# Mutating an antibody Fv against a Reinekea TusA family protein

The target was a sulfurtransferase TusA family protein from Reinekea, or possibly one domain of it. The modelled binding site covered the end of a helix, the following loop and a strand, along with a few neighbouring residues.

Target sequence: MSVHQNHTEQESRLRIDTKTMRCPMPLLKLKMALSQCQVGTCIELEATDAGSKKDIPAYIELTKHRLVEQRDADGVYTFCIIKGE

Starting Fv: VH: QVQLVESGGGVVKPGGSLRVSCVVSGFTFSDYLMHWVRQAPGKGLEWVSSISLSGGWINYAESVKGRFTISRDNAKNSLYLQMNSLRAEDTAVYYCARDDFLKEDSGSLDPWGQGTLVTVSS VL: QAVVTQPPSVSGAPGQRVIISCTGSGSGNIFRKYVHWYQQLPGTAPKLLIYGDNKRASGVPDRFSGSKSGTSASLAITGLQAEDEADYYCQSGLSTGRVVFGGGTKLTVL

The predicted pose of the binder on its target:
Amino acid sequence: MSVHQNHTEQESRLRIDTKTMRCPMPLLKLKMALSQCQVGTCIELEATDAGSKKDIPAYIELTKHRLVEQRDADGVYTFCIIKGE
Amino acid sequence: QVQLVESGGGVVKPGGSLRVSCVVSGFTFSDYLMHWVRQAPGKGLEWVSSISLSGGWINYAESVKGRFTISRDNAKNSLYLQMNSLRAEDTAVYYCARDDFLKEDSGSLDPWGQGTLVTVSS
Amino acid sequence: QAVVTQPPSVSGAPGQRVIISCTGSGSGNIFRKYVHWYQQLPGTAPKLLIYGDNKRASGVPDRFSGSKSGTSASLAITGLQAEDEADYYCQSGLSTGRVVFGGGTKLTVL
């Protein structure tokens, strides 16, 4: 008997792990996630591809999405993006 | 009800230091990116600094870089701006403002505090 | 690099319509992002007026409206009233986490 013990977390947060991927895959995964989520969704993306440090902010600048966090910890880059219209 | 209250303004000599604070209530402080914005007497609004939810991403206006330090203590619902090497042109009312990026696809600043006046005078 | 320009002042008589412009220039298209507008009454903190290009903040009368086209945004005020005399600022943001304000426009009601 499956009981719905997995409470649905708020759909406001998505995590995308691209740490094993190279350019252009981190950006493509981000674009795909943004196309499939609702406005206001927070996407947290992790990457190790150095090109992502320039490519992701540059892409977001051209859109209504909002970059609200960018960290570099031991070669793991973390981006938090809020879906805009 | 959401409130932002700045304090710590005052008169300081050029080259001196001052810390202004913003205490918030009525919302989950740790869920919001925060800003400092200043306004010199008779002048327009000038963005000063922003700090991310965790404090892991900080940005400064070029005019204050190296002299000002933004920080936050989420446990105390407090935002800070440490201002060092103060100059006459830093004289302004300093506002804290909440970045409401979670509200309706918006990145607007709402609400603002009442401001605290910093005067740099010899 | 990005610069947001507003006229320093505009004026109108009661009941008239005024438009306050907000123009982006410099590198990058700063106006691909949302533009927000703030009203600052004399001696008070700024208050959110228009957000998301064209949405009114709570309590803002419908005689205030916002629009955006290309590198230009506008705040329109119809049925001008004496209490509308204030400074008005547009604001947009950059992907680097920075916020950019226009220089502000003083509205005088004649």
């Amino acid at each position: 008997m499956s009981v719905h013990q997995n409470h649905t977390e708020q759909e406001s947060r998505l995590r995308i792990d691209t740490k094993t991927m190279r350019c252009p895959m981190p950006l493509l995964k981000l674009k795909m996630a943004l196309s499939q989520c609702q406005v206001g969704t927070c996407i947290e993306l992790e990457a190790t591809d150095a090109g992502s440090k320039k490519d992701i902010p540059a892409y977001i600048e051209l859109t209504k999405h909002r970059l609200v966090e960018q960290r570099d910890a031991d070669g793991v880059y973390t981006f938090c993006i809020i879906k805009g219209e | 009800q959401v409130q932002l209250v700045e304090s710590g303004g005052g008169v300081v000599k050029p080259g001196g230091s001052l810390r202004v604070s913003c205490v918030v209530s009525g919302f989950t402080f740790s869920d919001y990116l925060m800003h400092w914005v200043r306004q010199a007497p008779g002048k327009g609004l000038e963005w000063v600094s922003s700090i991310s939810l965790s404090g892991g991403w900080i940005n400064y206006a070029e005019s204050v870089k190296g002299r000002f330090t933004i920080s936050r203590d989420n446990a105390k619902n407090s935002l800070y701006l440490q201002m060092n090497s103060l100059r006459a042109e830093d004289t302004a009312v300093y506002y804290c403002a909440r970045d409401d990026f979670l509200k309706e696809d918006s990145g607007s600043l709402d609400p603002w505090g009442q401001g605290t006046l910093v005067t740099v005078s010899s | 690099q990005a610069v947001v320009t507003q006229p320093p002042s505009v004026s109108g008589a009661p009941g008239q319509r005024v438009i306050i412009s907000c123009t982006g220039s410099g590198s990058g298209n700063i106006f691909r992002k949302y533009v927000h507008w703030y009203q600052q009454l004399p001696g008070t903190a700024p208050k959110l007026l228009i957000y998301g290009d064209n949405k009114r903040a709570s309590g803002v009368p419908d005689r205030f409206s916002g629009s955006k086209s290309g590198t230009s945004a506008s705040l329109a005020i119809t049925g001008l009233q004496a209490e509308d005399e204030a400074d008005y600022y547009c604001q947009s943001g950059l992907s680097t986490g920075r916020v950019v304000f226009g220089g502000g426009t003083k509205l005088t009601v004649l």

Numbering runs sequentially along each chain and follows no antibody scheme. All structures and effects on binding were computed predictions, presumably reasonable but never measured.

In the starting model, the heavy chain lay against target Arg66 to Gln70 on the strand, while the light chain covered the helix and loop around target Ile60 to His65. This design served as the first lead.

## Trial 1: light Tyr34→Gln

Light Tyr34, in CDR-L1, rested against target Lys64. For the Gln variant, the predicted affinity declined, and the starting design remained the current lead. The variant could not be placed reliably on the target, so its contacts were unknown. The aromatic ring may have offered the lysine's long side chain a surface that glutamine could not.

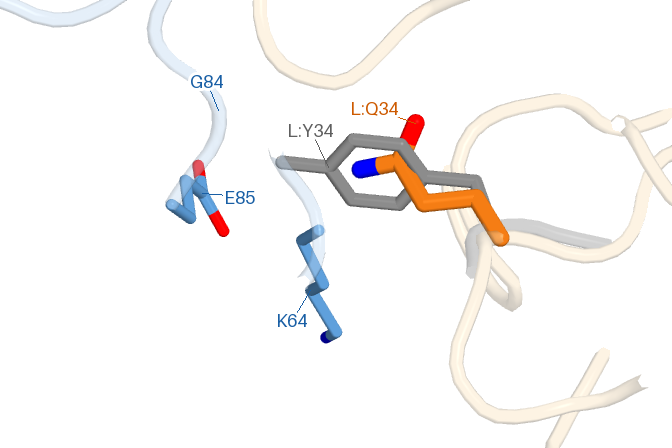
Light Tyr34→Gln laid onto the earlier design's pose, with the old side chain in gray, the new one in orange, and target Lys64, Gly84 and Glu85 in blue. Dashes in these pictures mark polar contacts in a single prediction; the text counts only contacts that most of the models share.

## Trial 2: heavy Trp57→Leu

Heavy Trp57, in CDR-H2, lay across target Leu67, Val68, Glu69 and Gln70. Predicted affinity with leucine was classed as improved, and the mutation was carried forward.

Leucine touched only target Leu67 and Gln70, but the heavy Gly56 backbone gained a hydrogen bond to target Glu69, and heavy Leu102 met target His7. Light Lys33 lost its bond to the target His65 backbone. The smaller side chain probably let CDR-H2 settle closer to the strand.

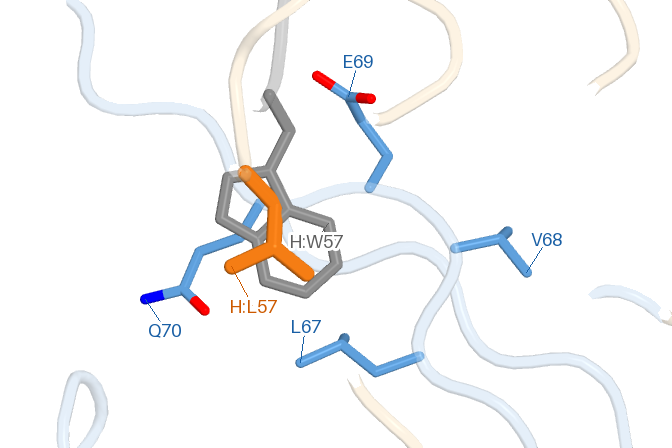
Heavy Trp57→Leu beside target Leu67, Val68, Glu69 and Gln70.

## Trial 3: heavy Phe27→Asn

Heavy Phe27, in CDR-H1, had no lasting contact with the target. Its replacement by asparagine was predicted to be about binding-neutral and was not kept. Asparagine made no consistent contact either, which likely explains why so different a side chain mattered so little.

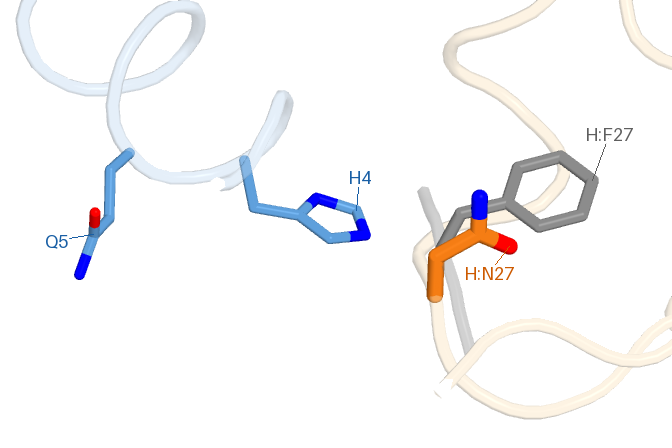
Heavy Phe27→Asn with target His4 and Gln5.

## Trial 4: heavy Gly56→Thr

Heavy Gly56, in CDR-H2, hydrogen-bonded to target Glu69 through its backbone. Here threonine lowered predicted binding, so glycine stayed.

Threonine bonded to the backbone of target Gln70 and leaned on target Arg71, but the Fv shifted. Heavy Ser52 lost its packing against target Glu69, heavy Leu102 left target His7, and light Ser95 lost a bond to the target Glu61 backbone. Adding a branched side chain may have disturbed a turn suited to glycine.

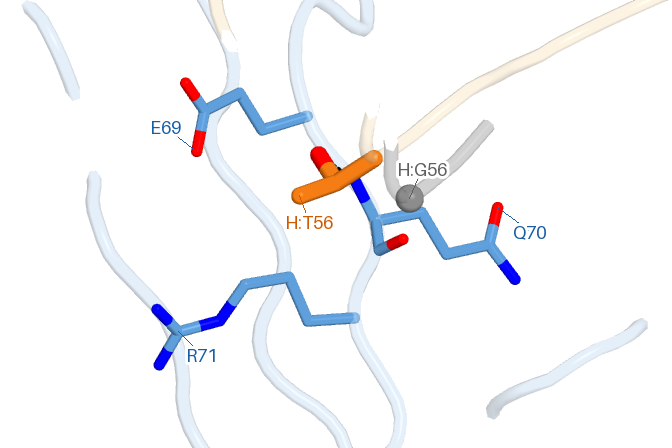
Heavy Gly56→Thr near target Glu69, Gln70 and Arg71.

## Trial 5: light Lys33→Arg

Light Lys33, in CDR-L1, hydrogen-bonded to the backbones of target Ile60 and Thr63 and lay against target Glu61 and Thr63. The Arg variant was predicted to associate with the target more readily than the current lead, and it took over that role.

In an adjusted pose, arginine kept both bonds, added one to the target His65 backbone and formed a salt bridge with target Glu61. Heavy Lys103 reached target Val39, although heavy Glu104 approached the similarly charged target Glu85 and light Ser95 lost a bond to the target Glu61 backbone. Arginine's broad guanidinium group can engage several oxygens at once, which probably suited the carbonyls at the helix end.

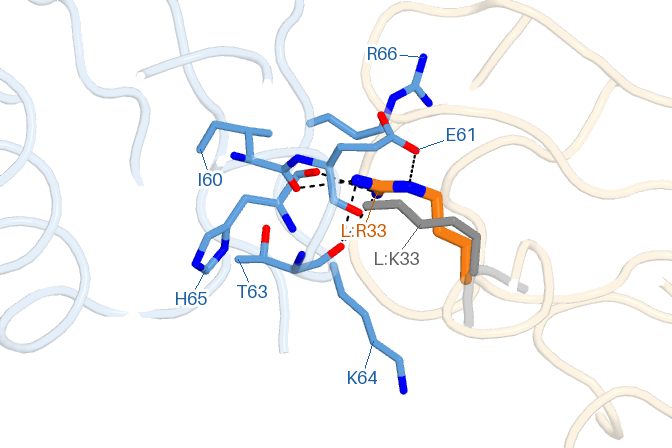
Light Lys33→Arg among target Ile60, Glu61, Thr63 and His65.

## Trial 6: light Tyr51→Trp

Light Tyr51, a framework residue, sat against target His4. For the Trp variant, the computed affinity fell, and tyrosine was retained. Tryptophan found no stable contact, the Fv moved, and heavy Lys103 parted from target Val39. The larger ring may have fitted poorly, at a cost not offset by separating heavy Glu104 from target Glu85.

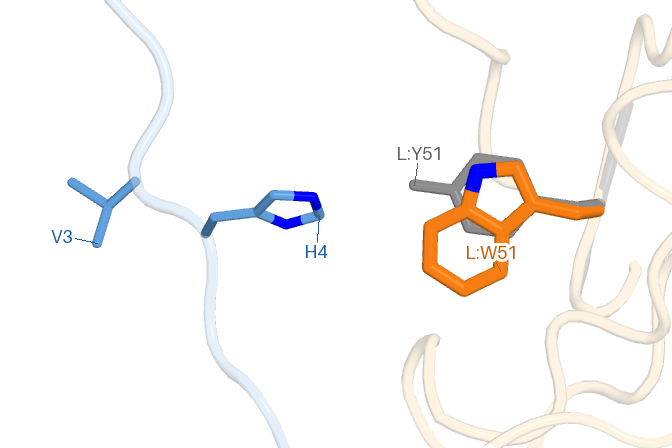
Light Tyr51→Trp with target Val3 and His4.

## Trial 7: heavy Ser108→Thr

Heavy Ser108, in CDR-H3, only grazed target His4. Predicted affinity with threonine was classed as compromised, and the current lead stood.

Threonine had no persistent target contact. As the pose changed, light Ser95 gained a bond to the target Ile60 backbone, but heavy Leu53 lost its backbone bond to target Glu69 and heavy Lys103 left target Val39. The effect seemed indirect, since contacts at the mutated position did not explain it.

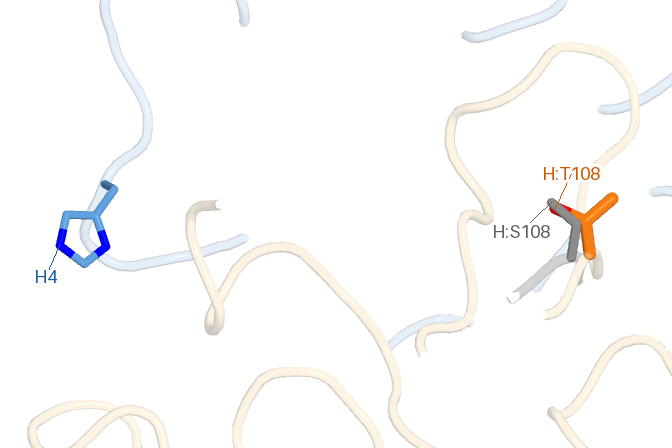
Heavy Ser108→Thr with target His4.

## Trial 8: heavy Leu53→Ile

Heavy Leu53, in CDR-H2, nestled against target Val68 and bonded to target Glu69 through its backbone. The change to isoleucine was a predicted loss for binding and was dropped.

Isoleucine merely brushed target Glu69. The Fv shifted, breaking the heavy Gly56 bond to that glutamate and the heavy Lys103 contact with target Val39. Isoleucine branches closer to the backbone than leucine, so shape was the likely problem.

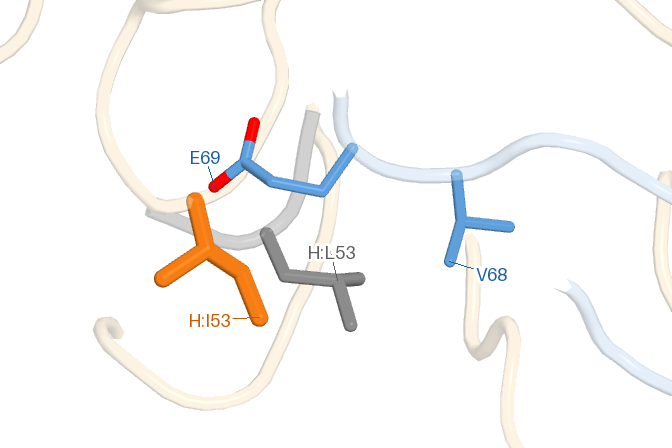
Heavy Leu53→Ile beside target Val68 and Glu69.

## Trial 9: light Ser95→Lys

Light Ser95, in CDR-L3, was tucked against target Ile60 and Glu61. Its hydroxyl bonded to target Glu61, and its backbone to target Glu61, Arg66 and Leu67. Here lysine lowered predicted binding sharply and was not adopted.

Lysine held only the packing and backbone bond with target Glu61, forming no salt bridge. Light Thr96 gained a bond to that glutamate, but light Leu94, heavy Leu53 and heavy Lys103 all lost packing as the Fv moved. The site probably lacked room for a long side chain.

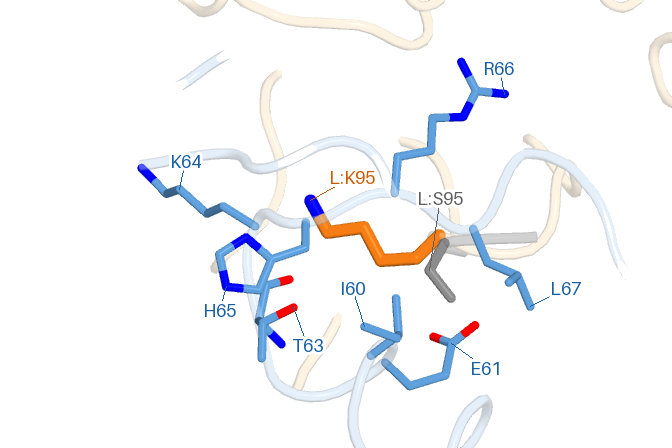
Light Ser95→Lys among target Ile60, Glu61, Arg66 and Leu67.

## Trial 10: heavy Asp100→Asn

Heavy Asp100, in CDR-H3, hydrogen-bonded to target His7 and, through its backbone, to target Arg66. The Asn variant was expected to associate more readily than the current lead, and replaced it.

Asparagine kept the bond to target Arg66 and lost the one to target His7, so the contacts did not account for the gain. One possibility is that a neutral amide was less costly to bury than a charge.

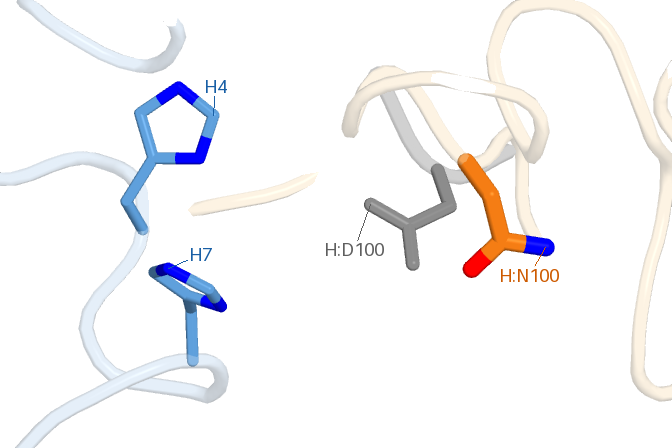
Heavy Asp100→Asn with target His4 and His7.

## Trial 11: heavy Leu33→Tyr

Heavy Leu33, in CDR-H1, made a hydrophobic contact with target Val68. For the Tyr variant, the modelled affinity declined steeply, and leucine stayed.

Tyrosine touched target Arg66 and Val68 and bonded to the target Leu67 backbone. However, heavy Ser52 switched from target Glu69 to the target Val68 backbone, and heavy Ser54 lost its backbone bond to target Glu69. The bulky ring apparently made its contacts at the expense of the neighbouring CDR-H2 network.

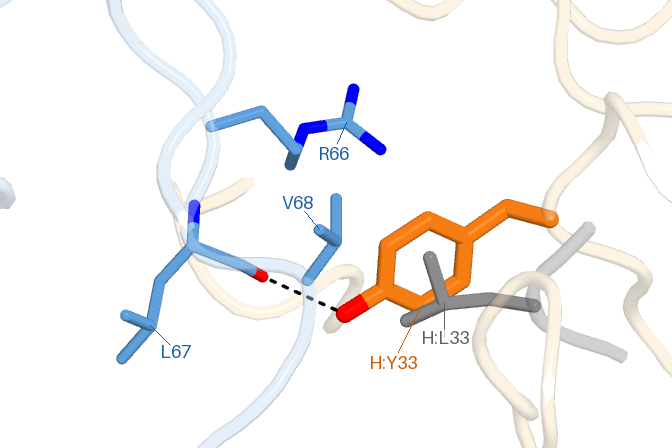
Heavy Leu33→Tyr beside target Arg66, Leu67 and Val68.

## Trial 12: light Ser95→Ile

In the current lead, light Ser95 still hydrogen-bonded to target Glu61, Arg66 and Leu67. Computed affinity with isoleucine was classed as reduced, so serine remained.

Isoleucine pressed against target Ile60, Glu61 and Leu67, but of serine's hydrogen bonds it kept only the backbone one to target Glu61. Heavy Ser106 gained a bond to target Arg66, while light Arg33 lost its salt bridge and heavy Leu102 left target His7. As with lysine, a larger side chain seemed unable to preserve serine's polar network.

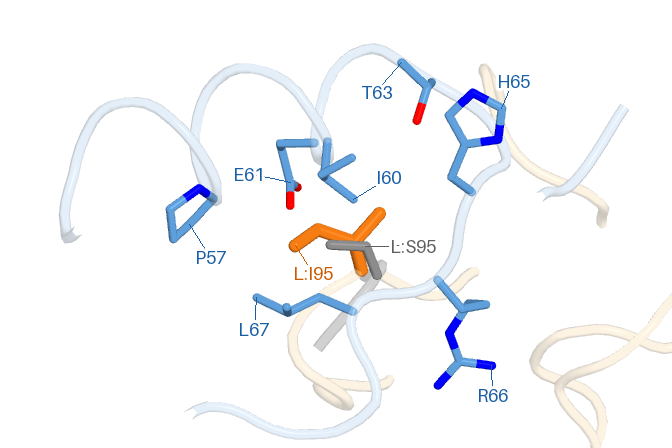
Light Ser95→Ile among target Ile60, Glu61, Arg66 and Leu67.

## Trial 13: heavy Leu33→Ile

Heavy Leu33, still against target Val68, was changed to its isomer. The mutation was roughly binding-neutral in the prediction, and the current lead was unchanged. Isoleucine kept the contact, and heavy Leu53 gained a main-chain hydrogen bond with target Val68. Together with the tyrosine result, this suggested that the position suited a medium-sized aliphatic residue.

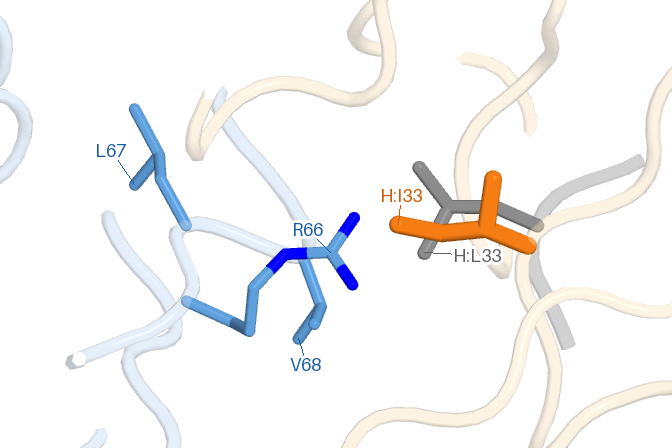
Heavy Leu33→Ile beside target Arg66, Leu67 and Val68.

## Trial 14: heavy Asp99→Gly

Heavy Asp99, in CDR-H3, formed a salt bridge with target Arg66. Here glycine greatly lowered predicted binding and was discarded.

Glycine made no lasting contact, and heavy Leu53, Leu102 and Lys103 lost their packing. New contacts from heavy Phe101 to target Gln5 and from light Arg32 to the target Glu61 backbone did not compensate. The missing charge pair was the likely cause, perhaps compounded by a more flexible loop.

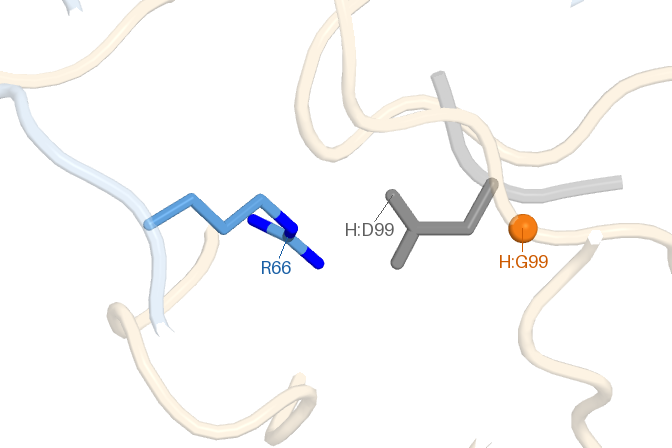
Heavy Asp99→Gly with target Arg66.

## Trial 15: light Leu94→Asn

Light Leu94, in CDR-L3, leaned on target Glu61. The Asn variant was modelled as associating more readily than the current lead and was carried forward. Asparagine only skimmed target Glu61 and Arg66, so no clear new interaction explained the result. A polar side chain may simply have suited these charged surroundings better.

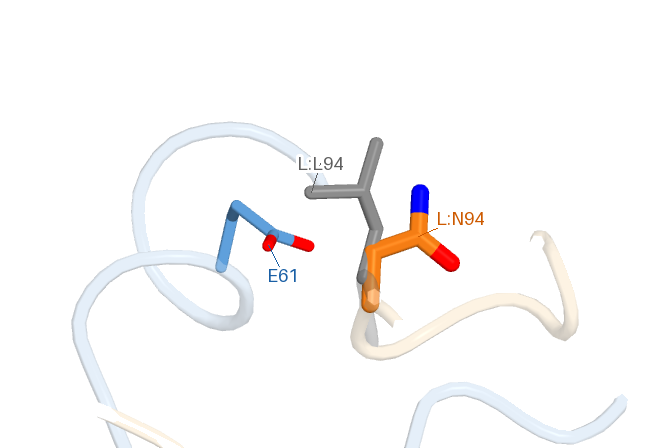
Light Leu94→Asn beside target Glu61.

## Trial 16: heavy Asp31→Leu

Heavy Asp31, in CDR-H1, had no regular partner on the target. For the Leu variant, the predicted affinity held about steady, and aspartate was retained. Both the new leucine and heavy Phe101 came against target His7, suggesting that extra packing there was worth little.

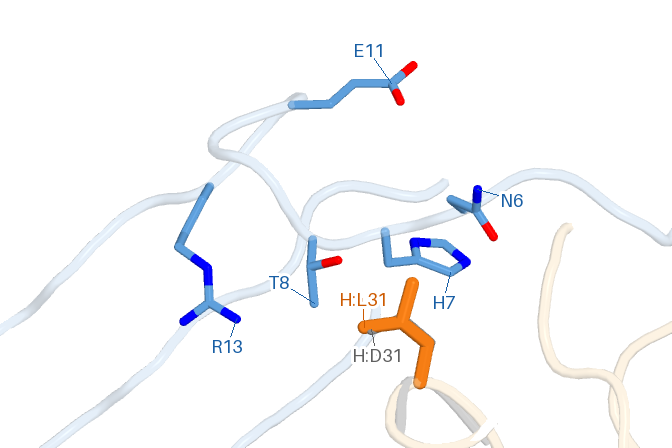
Heavy Asp31→Leu with target Asn6, His7, Thr8, Glu11 and Arg13.

## The final design

The best design overall carried heavy Trp57→Leu + heavy Asp100→Asn + light Lys33→Arg + light Leu94→Asn. It was predicted to bind far better than the starting Fv, and its interface was modelled with confidence.

Final Fv: VH: QVQLVESGGGVVKPGGSLRVSCVVSGFTFSDYLMHWVRQAPGKGLEWVSSISLSGGLINYAESVKGRFTISRDNAKNSLYLQMNSLRAEDTAVYYCARDNFLKEDSGSLDPWGQGTLVTVSS VL: QAVVTQPPSVSGAPGQRVIISCTGSGSGNIFRRYVHWYQQLPGTAPKLLIYGDNKRASGVPDRFSGSKSGTSASLAITGLQAEDEADYYCQSGNSTGRVVFGGGTKLTVL

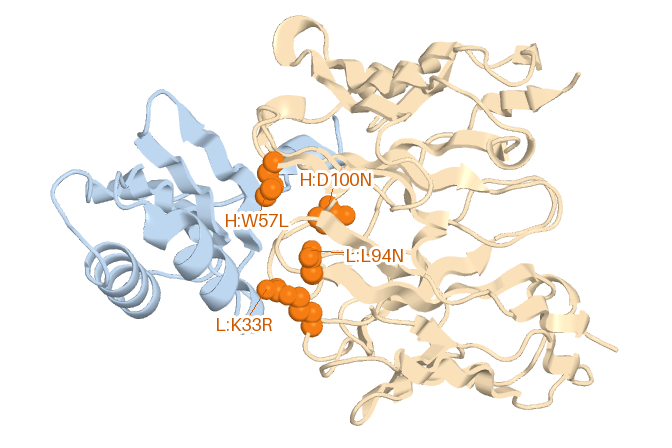
The whole final complex, with the target in pale blue, the Fv in pale orange and the side chains that differ from the start as orange spheres.

## What the predictions favoured

Along the target strand, the predictions favoured an aspartate at heavy 99 to pair with target Arg66. Target Val68 was best covered by leucine at heavy 53 and by leucine or isoleucine at heavy 33. Heavy Ser52, Ser54 and Gly56 held target Glu69 with hydrogen bonds, and leucine was preferred to tryptophan next door at heavy 57.

At the helix end, they favoured arginine at light 33 to reach the target's carbonyls and Glu61, a small hydrogen-bonding serine at light 95, and tyrosine at light 34 against target Lys64. Neutral, polar asparagine was preferred at heavy 100 and light 94, for less certain reasons.

The predictions argued most strongly against removing the heavy Asp99 salt bridge, or placing tyrosine at heavy 33 or lysine at light 95. They also disfavoured β-branched residues at heavy 53, 56 and 108 and light 95, and tryptophan at light 51. Extra contacts from a larger side chain tended not to help when they displaced existing hydrogen bonds.